Worked problems in nanobody design: a binder for a DUF493 domain protein

The target is a DUF493 domain-containing protein from Lentisphaerota, and the sequence shown may be only one domain of it. The binder is a nanobody, a single antibody domain that usually meets its target through three loops, CDR1, CDR2 and CDR3. Residues are numbered sequentially along each chain, not by an antibody scheme.

Target sequence: MVHQPHNEQQLQFPLLWHGRLLTVAPGDDVAAAVEGIYGGMQLADGVIKRGRSSSGGKYQSWELHAQLPDRATMLALFAALEAIPGVKMLL

Starting binder sequence: EVQLVESGGGLVQTGGSLRLSCTASGSTLGHNSMGWYRQVPGTQYELVAGIARSGRITYEDSVKGRFTISRDNAKNTLYLQMNSLKPEDTGMYYCAGKFLYLPGASWGQGTQVTVSS

Structure prediction before any mutation:
């Protein structure tokens, strides 16, 4: 889905959010932590799917989706995801 | 809408250097998560180098020591300095950023890097 063209616009909630997480490989413990975070924030539609491994095998990418009810939940989710040991980047 | 425009790609010989630039319009880079991705034809994108919101820098193993990511907020530009280029570095390079007020990541159109022997 294409975002609106004006960067001054506020996000509207509920928001269909898509993110990409980079973790140390294989990353299953990080993925389990992500599912726990989704559950704790009552994001029952939250999804994490395995993406491509890095060419050197050191990192694993993941595709994340969730419907976010408000900005406070979004910011809390991002902070929690970035704090998981083994997470290198959230995009 | 945030637009990301890559430049600096081209044809270069093995051992050569290129500097990719990604200039943002419609928003500032600030402390947003930014990265360079590349695509091998027929495959998914892979991260080449990234700067997390914390400032943590991550490099793909195959480019570590040869590539340097940096950000110049005054010029609203993300850079990728690519040294000691190899034929396996050939690909389409994309700039991507996560701007918190947008629902998803913003991606550029890509710039081609071709490394010949």
């Amino acid at each position: 889905m294409v975002h609106q063209p004006h960067n001054e616009q506020q996000l509207q909630f509920p928001l269909l959010w898509h993110g990409r997480l980079l973790t140390v490989a294989p990353g299953d413990d990080v993925a389990a932590a992500v599912e726990g975070i989704y559950g704790g924030m009552q994001l029952a539609d939250g999804v994490i799917k395995r993406g491509r491994s890095s060419s050197g095998g050191k990192y694993q990418s993941w595709e994340l989706h969730a419907q976010l009810p408000d900005r406070a939940t979004m910011l809390a989710l991002f902070a929690a995801l970035e704090a998981i040991p083994g997470v290198k980047m959230l995009l | 809408e945030v637009q990301l425009v890559e430049s600096g790609g081209g044809l270069v010989q093995t051992g050569g250097s290129l500097r990719l630039s990604c200039t943002a319009s419609g928003s500032t880079l600030g402390h947003n998560s930014m990265g360079w991705y590349r695509q091998v034809p027929g495959t998914q994108y892979e991260l080449v180098a990234g700067i997390a919101r914390s400032g943590r820098i991550t490099y793909e193993d195959s480019v570590k020591g040869r590539f340097t990511i940096s950000r110049d907020n005054a010029k609203n530009t993300l850079y990728l300095q690519m040294n000691s280029l190899k034929p396996e570095d050939t690909g389409m390079y994309y700039c991507a950023g996560k701007f918190l007020y947008l629902p998803g990541a913003s991606w550029g159109q890509g710039t081609q890097v071709t490394v010949s022997s």

The starting design has no settled seat on the target: the model offers no placement that can be trusted, so its contacts cannot be read. Every structure and every shift in binding below is a computer model's prediction, not an observation. Each mutant is compared with the parent, meaning the best design so far. A mutant predicted to bind better becomes the next parent; otherwise the parent stays.

1. Problem: Gly50 is in CDR2 and Lys98 is in CDR3. What happens to binding of the target when the binder carries G50A/K98E? Solution: Binding probably deteriorates, and the starting design remains the parent. The first change adds a small methyl group to a bare glycine; the second swaps a positive charge for a negative one. Neither parent nor mutant has a placement firm enough to show what these residues touch, so the contacts cannot explain the result or divide the blame between the two changes.

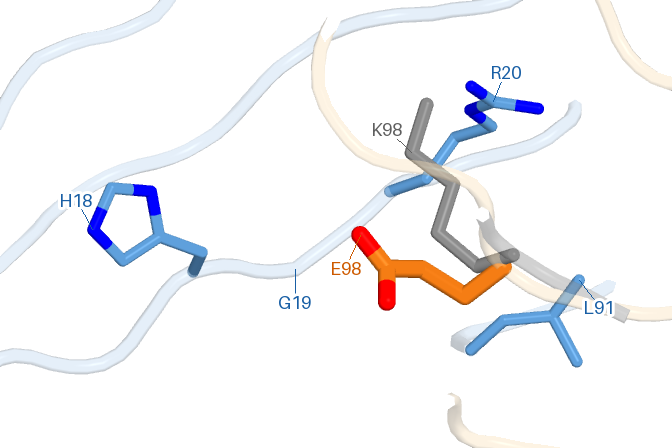
Close-up of K98E, with the old binder laid onto the new pose: old side chain gray, new one orange, and target residues His18, Gly19, Arg20 and Leu91 blue. Throughout, dashed lines are the polar contacts of just the one model drawn; the discussion ignores those that don't recur across predictions.

2. Problem: Lys98 in CDR3 becomes a leucine. Does K98L weaken the interaction between the binder and the target? Solution: No, the interaction is predicted to tighten, and this mutant becomes the parent. Lys98 has no readable contacts in the old parent, but Leu98 rests against the target's Phe78, Leu90 and Leu91. All three are hydrophobic, so a plausible reason is that an uncharged, greasy side chain suits this patch better than a charged one, which would have to shed water to sit there.

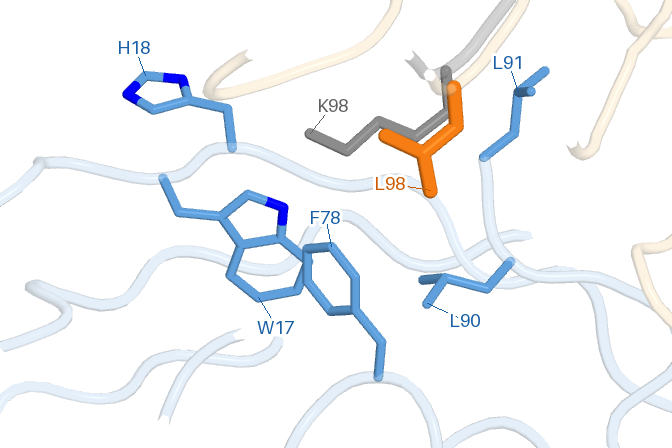
Close-up of K98L, with target residues Trp17, His18, Phe78, Leu90 and Leu91.

3. Problem: Leu102 sits further along CDR3. Say whether L102F raises binding. Solution: It doesn't; the model expects it to lower binding, and the parent is kept. Leu102 makes only slight contact with the target's Leu11, and with Phe102 the model can no longer place this part of the binder reliably. Phenylalanine is just as hydrophobic but larger and flat, so the added bulk may be hard to accommodate. With no dependable mutant pose, that remains a guess.

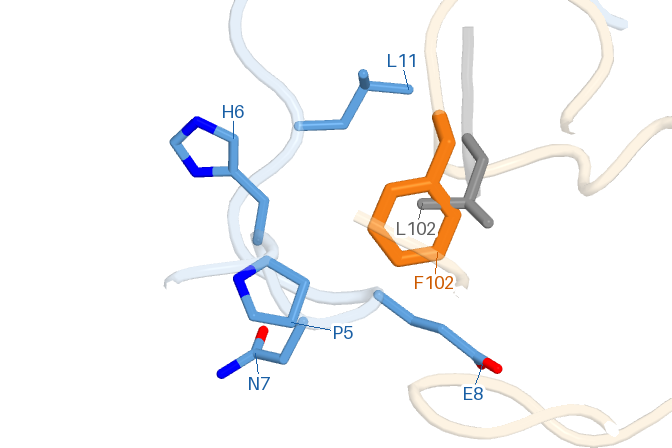
Close-up of L102F, with target residues Pro5, His6, Asn7, Glu8 and Leu11.

4. Problem: One change is in CDR2 and the other in CDR3. Could Y59Q/L100P give the binder a tighter hold on the target? Solution: No, a looser hold is predicted, and the parent stands. The binder's Tyr59 lightly brushes the target's own Tyr59, while the binder's Leu100 sits snugly against the target's Leu75 and Phe78. Neither contact can be traced in the mutant. Proline stiffens a backbone and may disturb the loop around position 100, but the aromatic ring at 59 is lost at the same time, so the two effects cannot be separated.

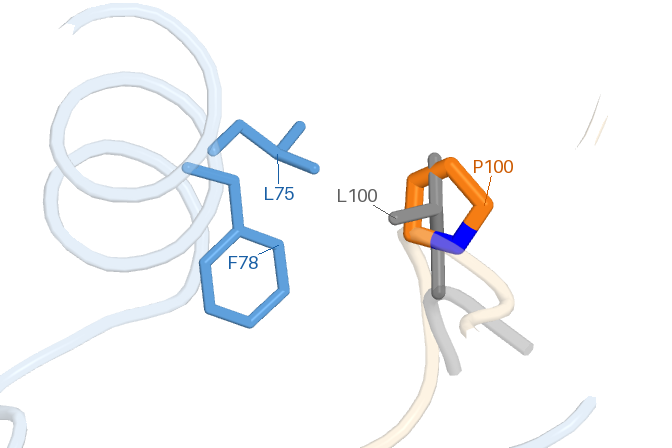
Close-up of L100P, with target residues Leu75 and Phe78.

5. Problem: Arg53 lies in CDR2. Where does the R53T mutant land relative to the parent? Solution: Far below it, by the model's prediction, so the parent is unchanged. In the parent, Arg53 lies along the target's Glu82 and forms a salt bridge with it. Threonine is short and uncharged, so it cannot make that bridge, and the mutant has no reliable placement. This is a single change, and the likely reason is simple: a negative residue on the target has lost its positive partner.

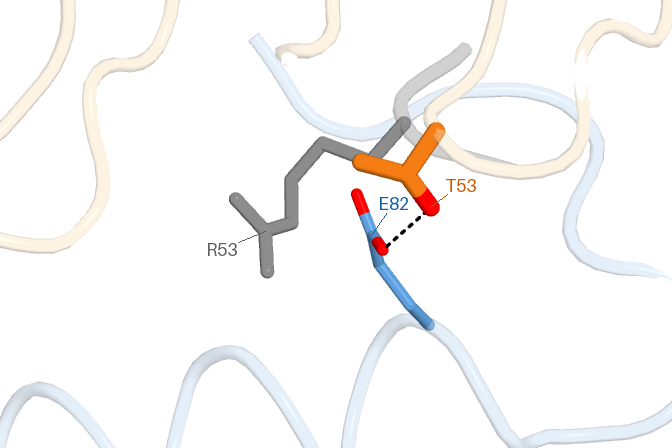
Close-up of R53T, with target residue Glu82.

6. Problem: Ser33 is in CDR1 and Tyr101 in CDR3. True or false: the S33A/Y101S mutant would outperform the parent in binding the target. Solution: True, it is predicted to outperform it, and it becomes the parent. Yet visible contacts are given up. The side chain of Ser33 hydrogen-bonds to the backbone of the target's Leu90, whereas Ala33 only skims Met89, Leu90 and Leu91. Tyr101 stacks against the target's Arg71 and hydrogen-bonds to it, whereas Ser101 lightly meets Gln9, Leu11 and Arg71. In return, the backbone of the binder's Leu100 gains a hydrogen bond to Arg71. That one gain hardly accounts for the improvement, and the pair cannot be untangled.

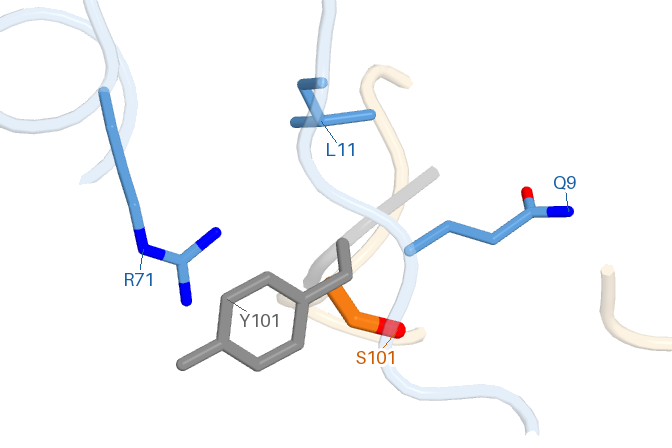
Close-up of Y101S, with target residues Gln9, Leu11 and Arg71.

7. Problem: Leu100, in CDR3, is trimmed to alanine. What happens to binding of the target when the binder carries L100A? Solution: Binding probably deteriorates, and by a large margin; the parent holds its place. Leu100 nestles against the target's Leu75 and Phe78, and its backbone hydrogen-bonds to Arg71. In the mutant none of this can be located with confidence. Alanine offers much less hydrophobic surface, so this particular parent may rely on leucine's bulk to stay in place.

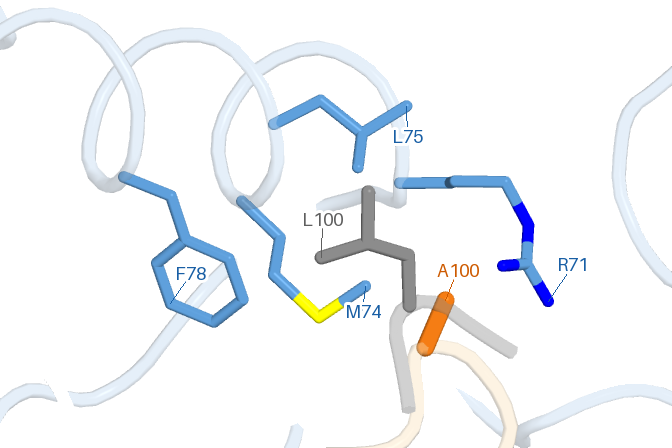
Close-up of L100A, with target residues Arg71, Met74, Leu75 and Phe78.

8. Problem: Ala52 is in CDR2 and Pro103 in CDR3. Does A52L/P103A weaken the interaction between the binder and the target? Solution: No, the interaction is predicted to tighten greatly, and the mutant is the new parent. Ala52 touches the target's Met89; the longer Leu52 covers both Met89 and Glu82. Position 103 keeps its contact with Leu11 and Leu15. The whole pose also shifts. The binder's Gln44 now hydrogen-bonds to the backbone of Ser53, Glu46 to Ser55, and the backbone of Arg53 to Glu82. Glu46 gives up its salt bridge with the target's Arg52, and the binder's Arg56 no longer crowds the like-charged Lys88. Leucine's extra reach may help, but the changes came together and neither can claim the gain.

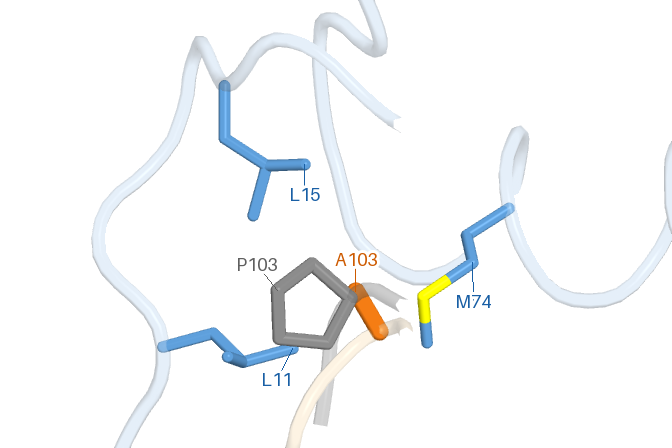
Close-up of P103A, with target residues Leu11, Leu15 and Met74.

9. Problem: Both changes fall in CDR3. Say whether L98Y/A105V raises binding. Solution: It doesn't; it is predicted to lower it sharply, so the parent remains. Tyr98 gains a hydrogen bond to the target's Trp17 and still covers Phe78 and Leu91, but it loses Leu90. Val105 keeps Ala105's contact with Leu91. Elsewhere, Ala96 comes away from Leu91, Ala103 from Leu15, and Gln44 drops its hydrogen bond to Ser53, while the backbone of Ser54 gains one to Glu82. The larger side chains may push the loop out of its fit, though which of them matters more is unresolved.

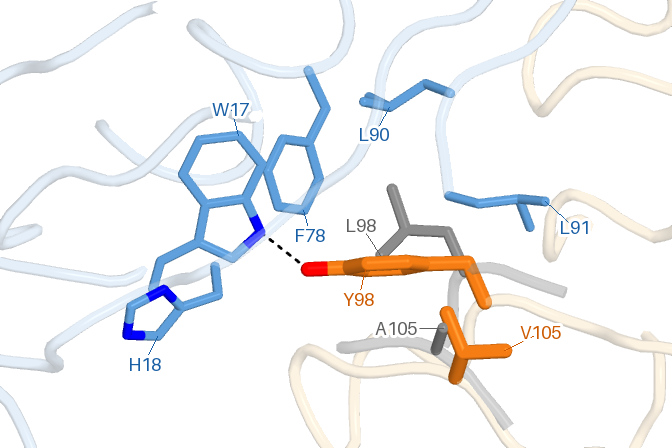
Close-up of L98Y/A105V, with target residues Trp17, His18, Phe78, Leu90 and Leu91.

10. Problem: Gly97 sits in CDR3, next to Leu98. Could G97L give the binder a tighter hold on the target? Solution: No, a much looser hold is predicted, and the parent carries on. Gly97 only grazes the target's Leu91. A leucine there might seem welcome beside another leucine, but the model finds no dependable placement for the mutant. The likely reason is space: glycine has no side chain, and there may be no room for a large one.

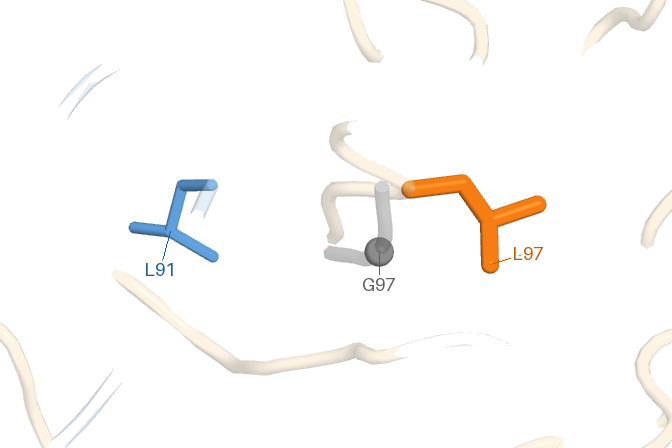
Close-up of G97L, with target residue Leu91.

11. Problem: Two CDR3 residues become prolines. Where does the L100P/A103P mutant land relative to the parent? Solution: Far below it, according to the prediction; the parent is retained. Leu100 covers the target's Met74, Leu75 and Phe78, while Pro100 keeps only Leu75. Ala103 sits firmly on Leu11 and Leu15, while Pro103 makes weak contact with those two, Trp17 and His18. A new hydrogen bond from the backbone of Ser54 to Glu82 does not make up for this. The shrunken hydrophobic contact is a reasonable explanation, but the two prolines share it.

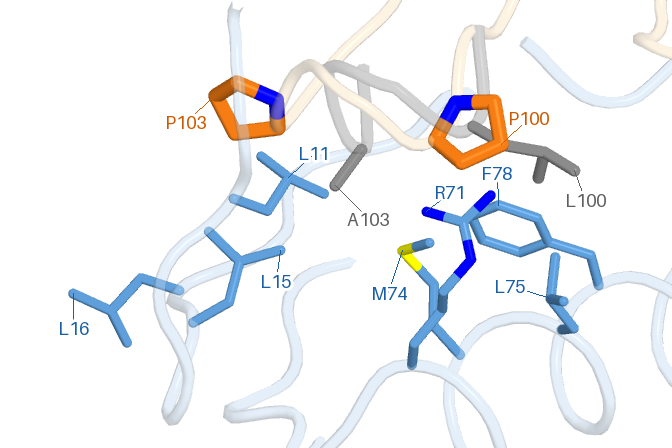
Close-up of L100P/A103P, with target residues Leu11, Leu15, Leu16, Arg71, Met74, Leu75 and Phe78.

12. Problem: Gly50 in CDR2 is replaced by leucine. True or false: the G50L mutant would outperform the parent in binding the target. Solution: False, it is predicted to underperform badly, and the parent is unchanged. Gly50 just meets the target's Met89, and the mutant has no trustworthy pose. As at position 97, a large side chain probably crowds a spot where the parent has none.

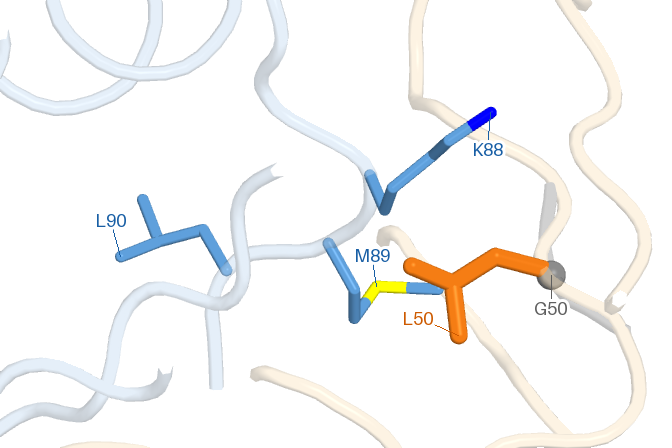
Close-up of G50L, with the mutant laid onto the earlier design's pose and target residues Lys88, Met89 and Leu90.

13. Problem: Leu100 is again trimmed to alanine, now in a parent that also carries Leu52 and Ala103. What happens to binding of the target when the binder carries L100A? Solution: Binding probably improves, and the mutant becomes the parent. Leu100 covers the target's Met74, Leu75 and Phe78, while Ala100 makes only faint contact with Leu11, Arg71, Met74 and Leu75. The contacts therefore do not explain the gain. The same change was predicted to be very harmful in the earlier parent, so its effect seems to depend on the rest of the binder and how it sits.

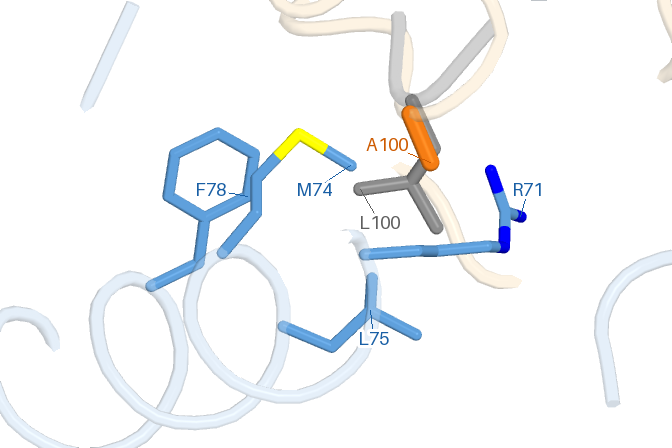
Close-up of L100A, with target residues Arg71, Met74, Leu75 and Phe78.

14. Problem: Thr58 is in CDR2 and Gly97 in CDR3. Does T58A/G97L weaken the interaction between the binder and the target? Solution: Yes, it is predicted to weaken the interaction severely, so the parent stays. The side chain of Thr58 hydrogen-bonds to the backbone of the target's Lys88 and lies against that residue; alanine cannot make the hydrogen bond. However, G97L alone was already predicted to be very damaging, which may be enough to explain the result. The cost of T58A remains unknown.

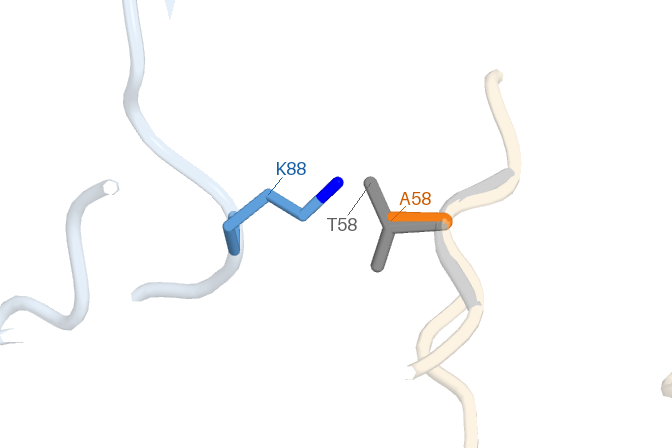
Close-up of T58A, with the mutant laid onto the earlier design's pose and target residue Lys88.

15. Problem: One change is in CDR2 and the other in CDR3. Say whether L52M/S101T raises binding. Solution: It doesn't; a large drop is predicted, and the parent survives. Met52 keeps Leu52's contacts with the target's Glu82 and Met89 and adds Lys88. Thr101 moves from a faint touch on Leu11 to a fuller contact with Glu8, and the backbone of Ala100 gains a hydrogen bond to Arg71. The one listed loss is Ala103's contact with Leu11. These contacts do not account for so large a fall, nor do they show which change is to blame.

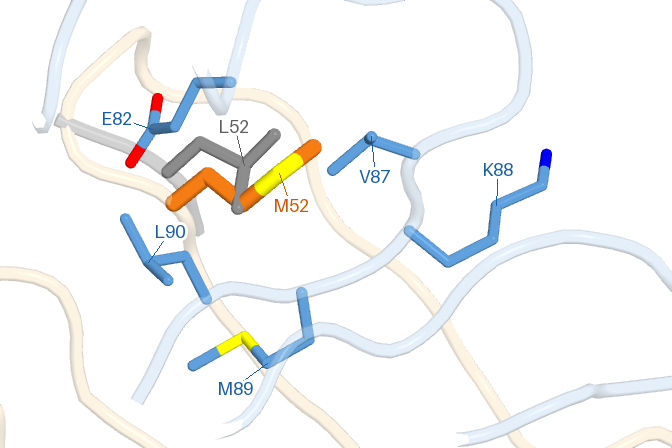
Close-up of L52M, with target residues Glu82, Val87, Lys88, Met89 and Leu90.

16. Problem: Two small CDR3 residues become leucines. Could G97L/S101L give the binder a tighter hold on the target? Solution: No, a much looser hold is predicted, and the parent is kept. Gly97 and Ser101 make only glancing contact with the target, at Leu91 and Leu11 respectively, and the mutant cannot be placed reliably. The result agrees with the crowding inferred for G97L alone. Whether S101L adds any harm cannot be told.

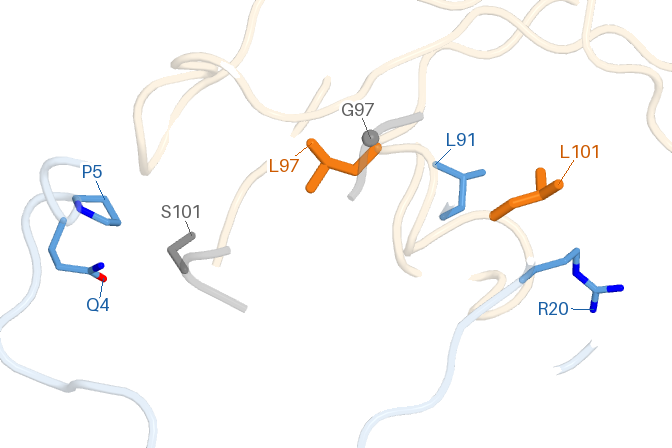
Close-up of S101L/G97L, with the mutant laid onto the earlier design's pose and target residues Gln4, Pro5, Arg20 and Leu91.

17. Problem: Gly30 lies in CDR1. Where does the G30S mutant land relative to the parent? Solution: On par, as far as the model can tell, so the parent is not replaced. Neither Gly30 nor Ser30 has a lasting contact with the target. A small polar side chain that meets nothing there would be expected to matter little.

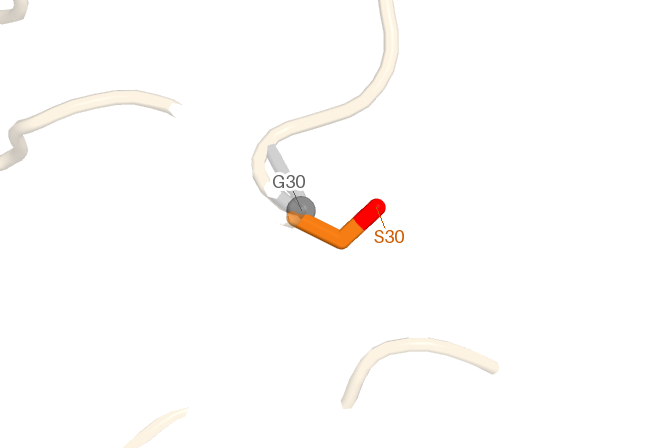
Close-up of G30S, where no target residue is close enough to be drawn.

The best design overall is the L100A mutant of problem 13. Relative to the start it carries S33A, A52L, K98L, L100A, Y101S and P103A. It is predicted to bind far better than the starting design, and its modelled pose is now a confident one.

Final binder sequence: EVQLVESGGGLVQTGGSLRLSCTASGSTLGHNAMGWYRQVPGTQYELVAGILRSGRITYEDSVKGRFTISRDNAKNTLYLQMNSLKPEDTGMYYCAGLFASLAGASWGQGTQVTVSS

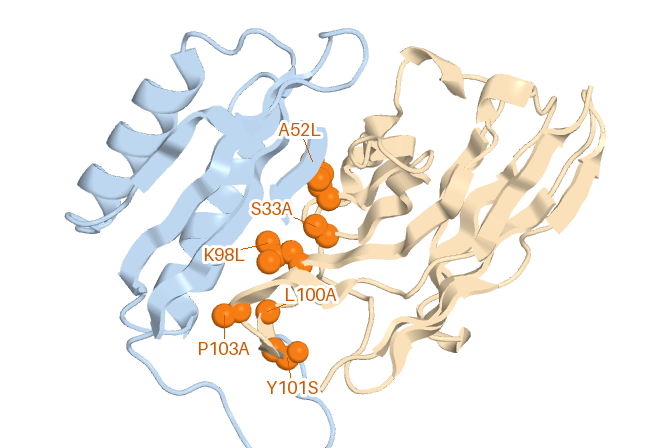
The whole final complex, with the target pale blue, the binder pale orange, and the side chains that differ from the start shown as orange spheres.

What does this target want from a binder? The predictions favor a hydrophobic centre framed by polar and charged contacts. The centre is the target's Phe78, Leu90 and Leu91. Leu98 of the binder covers all three, and Ala96, Ala105, Tyr37 and Trp107 gather on Leu91. At position 98 leucine is favored over lysine; glutamate and tyrosine also did poorly, though each came with a second change. Nearby, Ala103 rests on Leu11 and Leu15.

Around the edge, position 53 calls for a positive side chain facing Glu82, the clearest single lesson here. Leu52 spans Glu82 and Met89, and the combined result with methionine gives no reason to replace it. Thr58 and Arg56 use their side chains to hydrogen-bond to the target's backbone, at Lys88 and at Glu82 and Val87 respectively. Gln44 and Glu46 reach Ser53 and Ser55, and Asp61 forms a salt bridge with Lys58. These edge contacts look worth keeping, but no change tested any of them alone.

The predictions advise against a large side chain at positions 50 and 97, where leucine was costly each time, and against removing the charge at 53. Proline at 100 appeared only in losing pairs, so it is suspect rather than condemned. Position 100 also carries a broader warning: alanine there was harmful in one parent and helpful in another, so a change is best judged again whenever the pose around it has moved.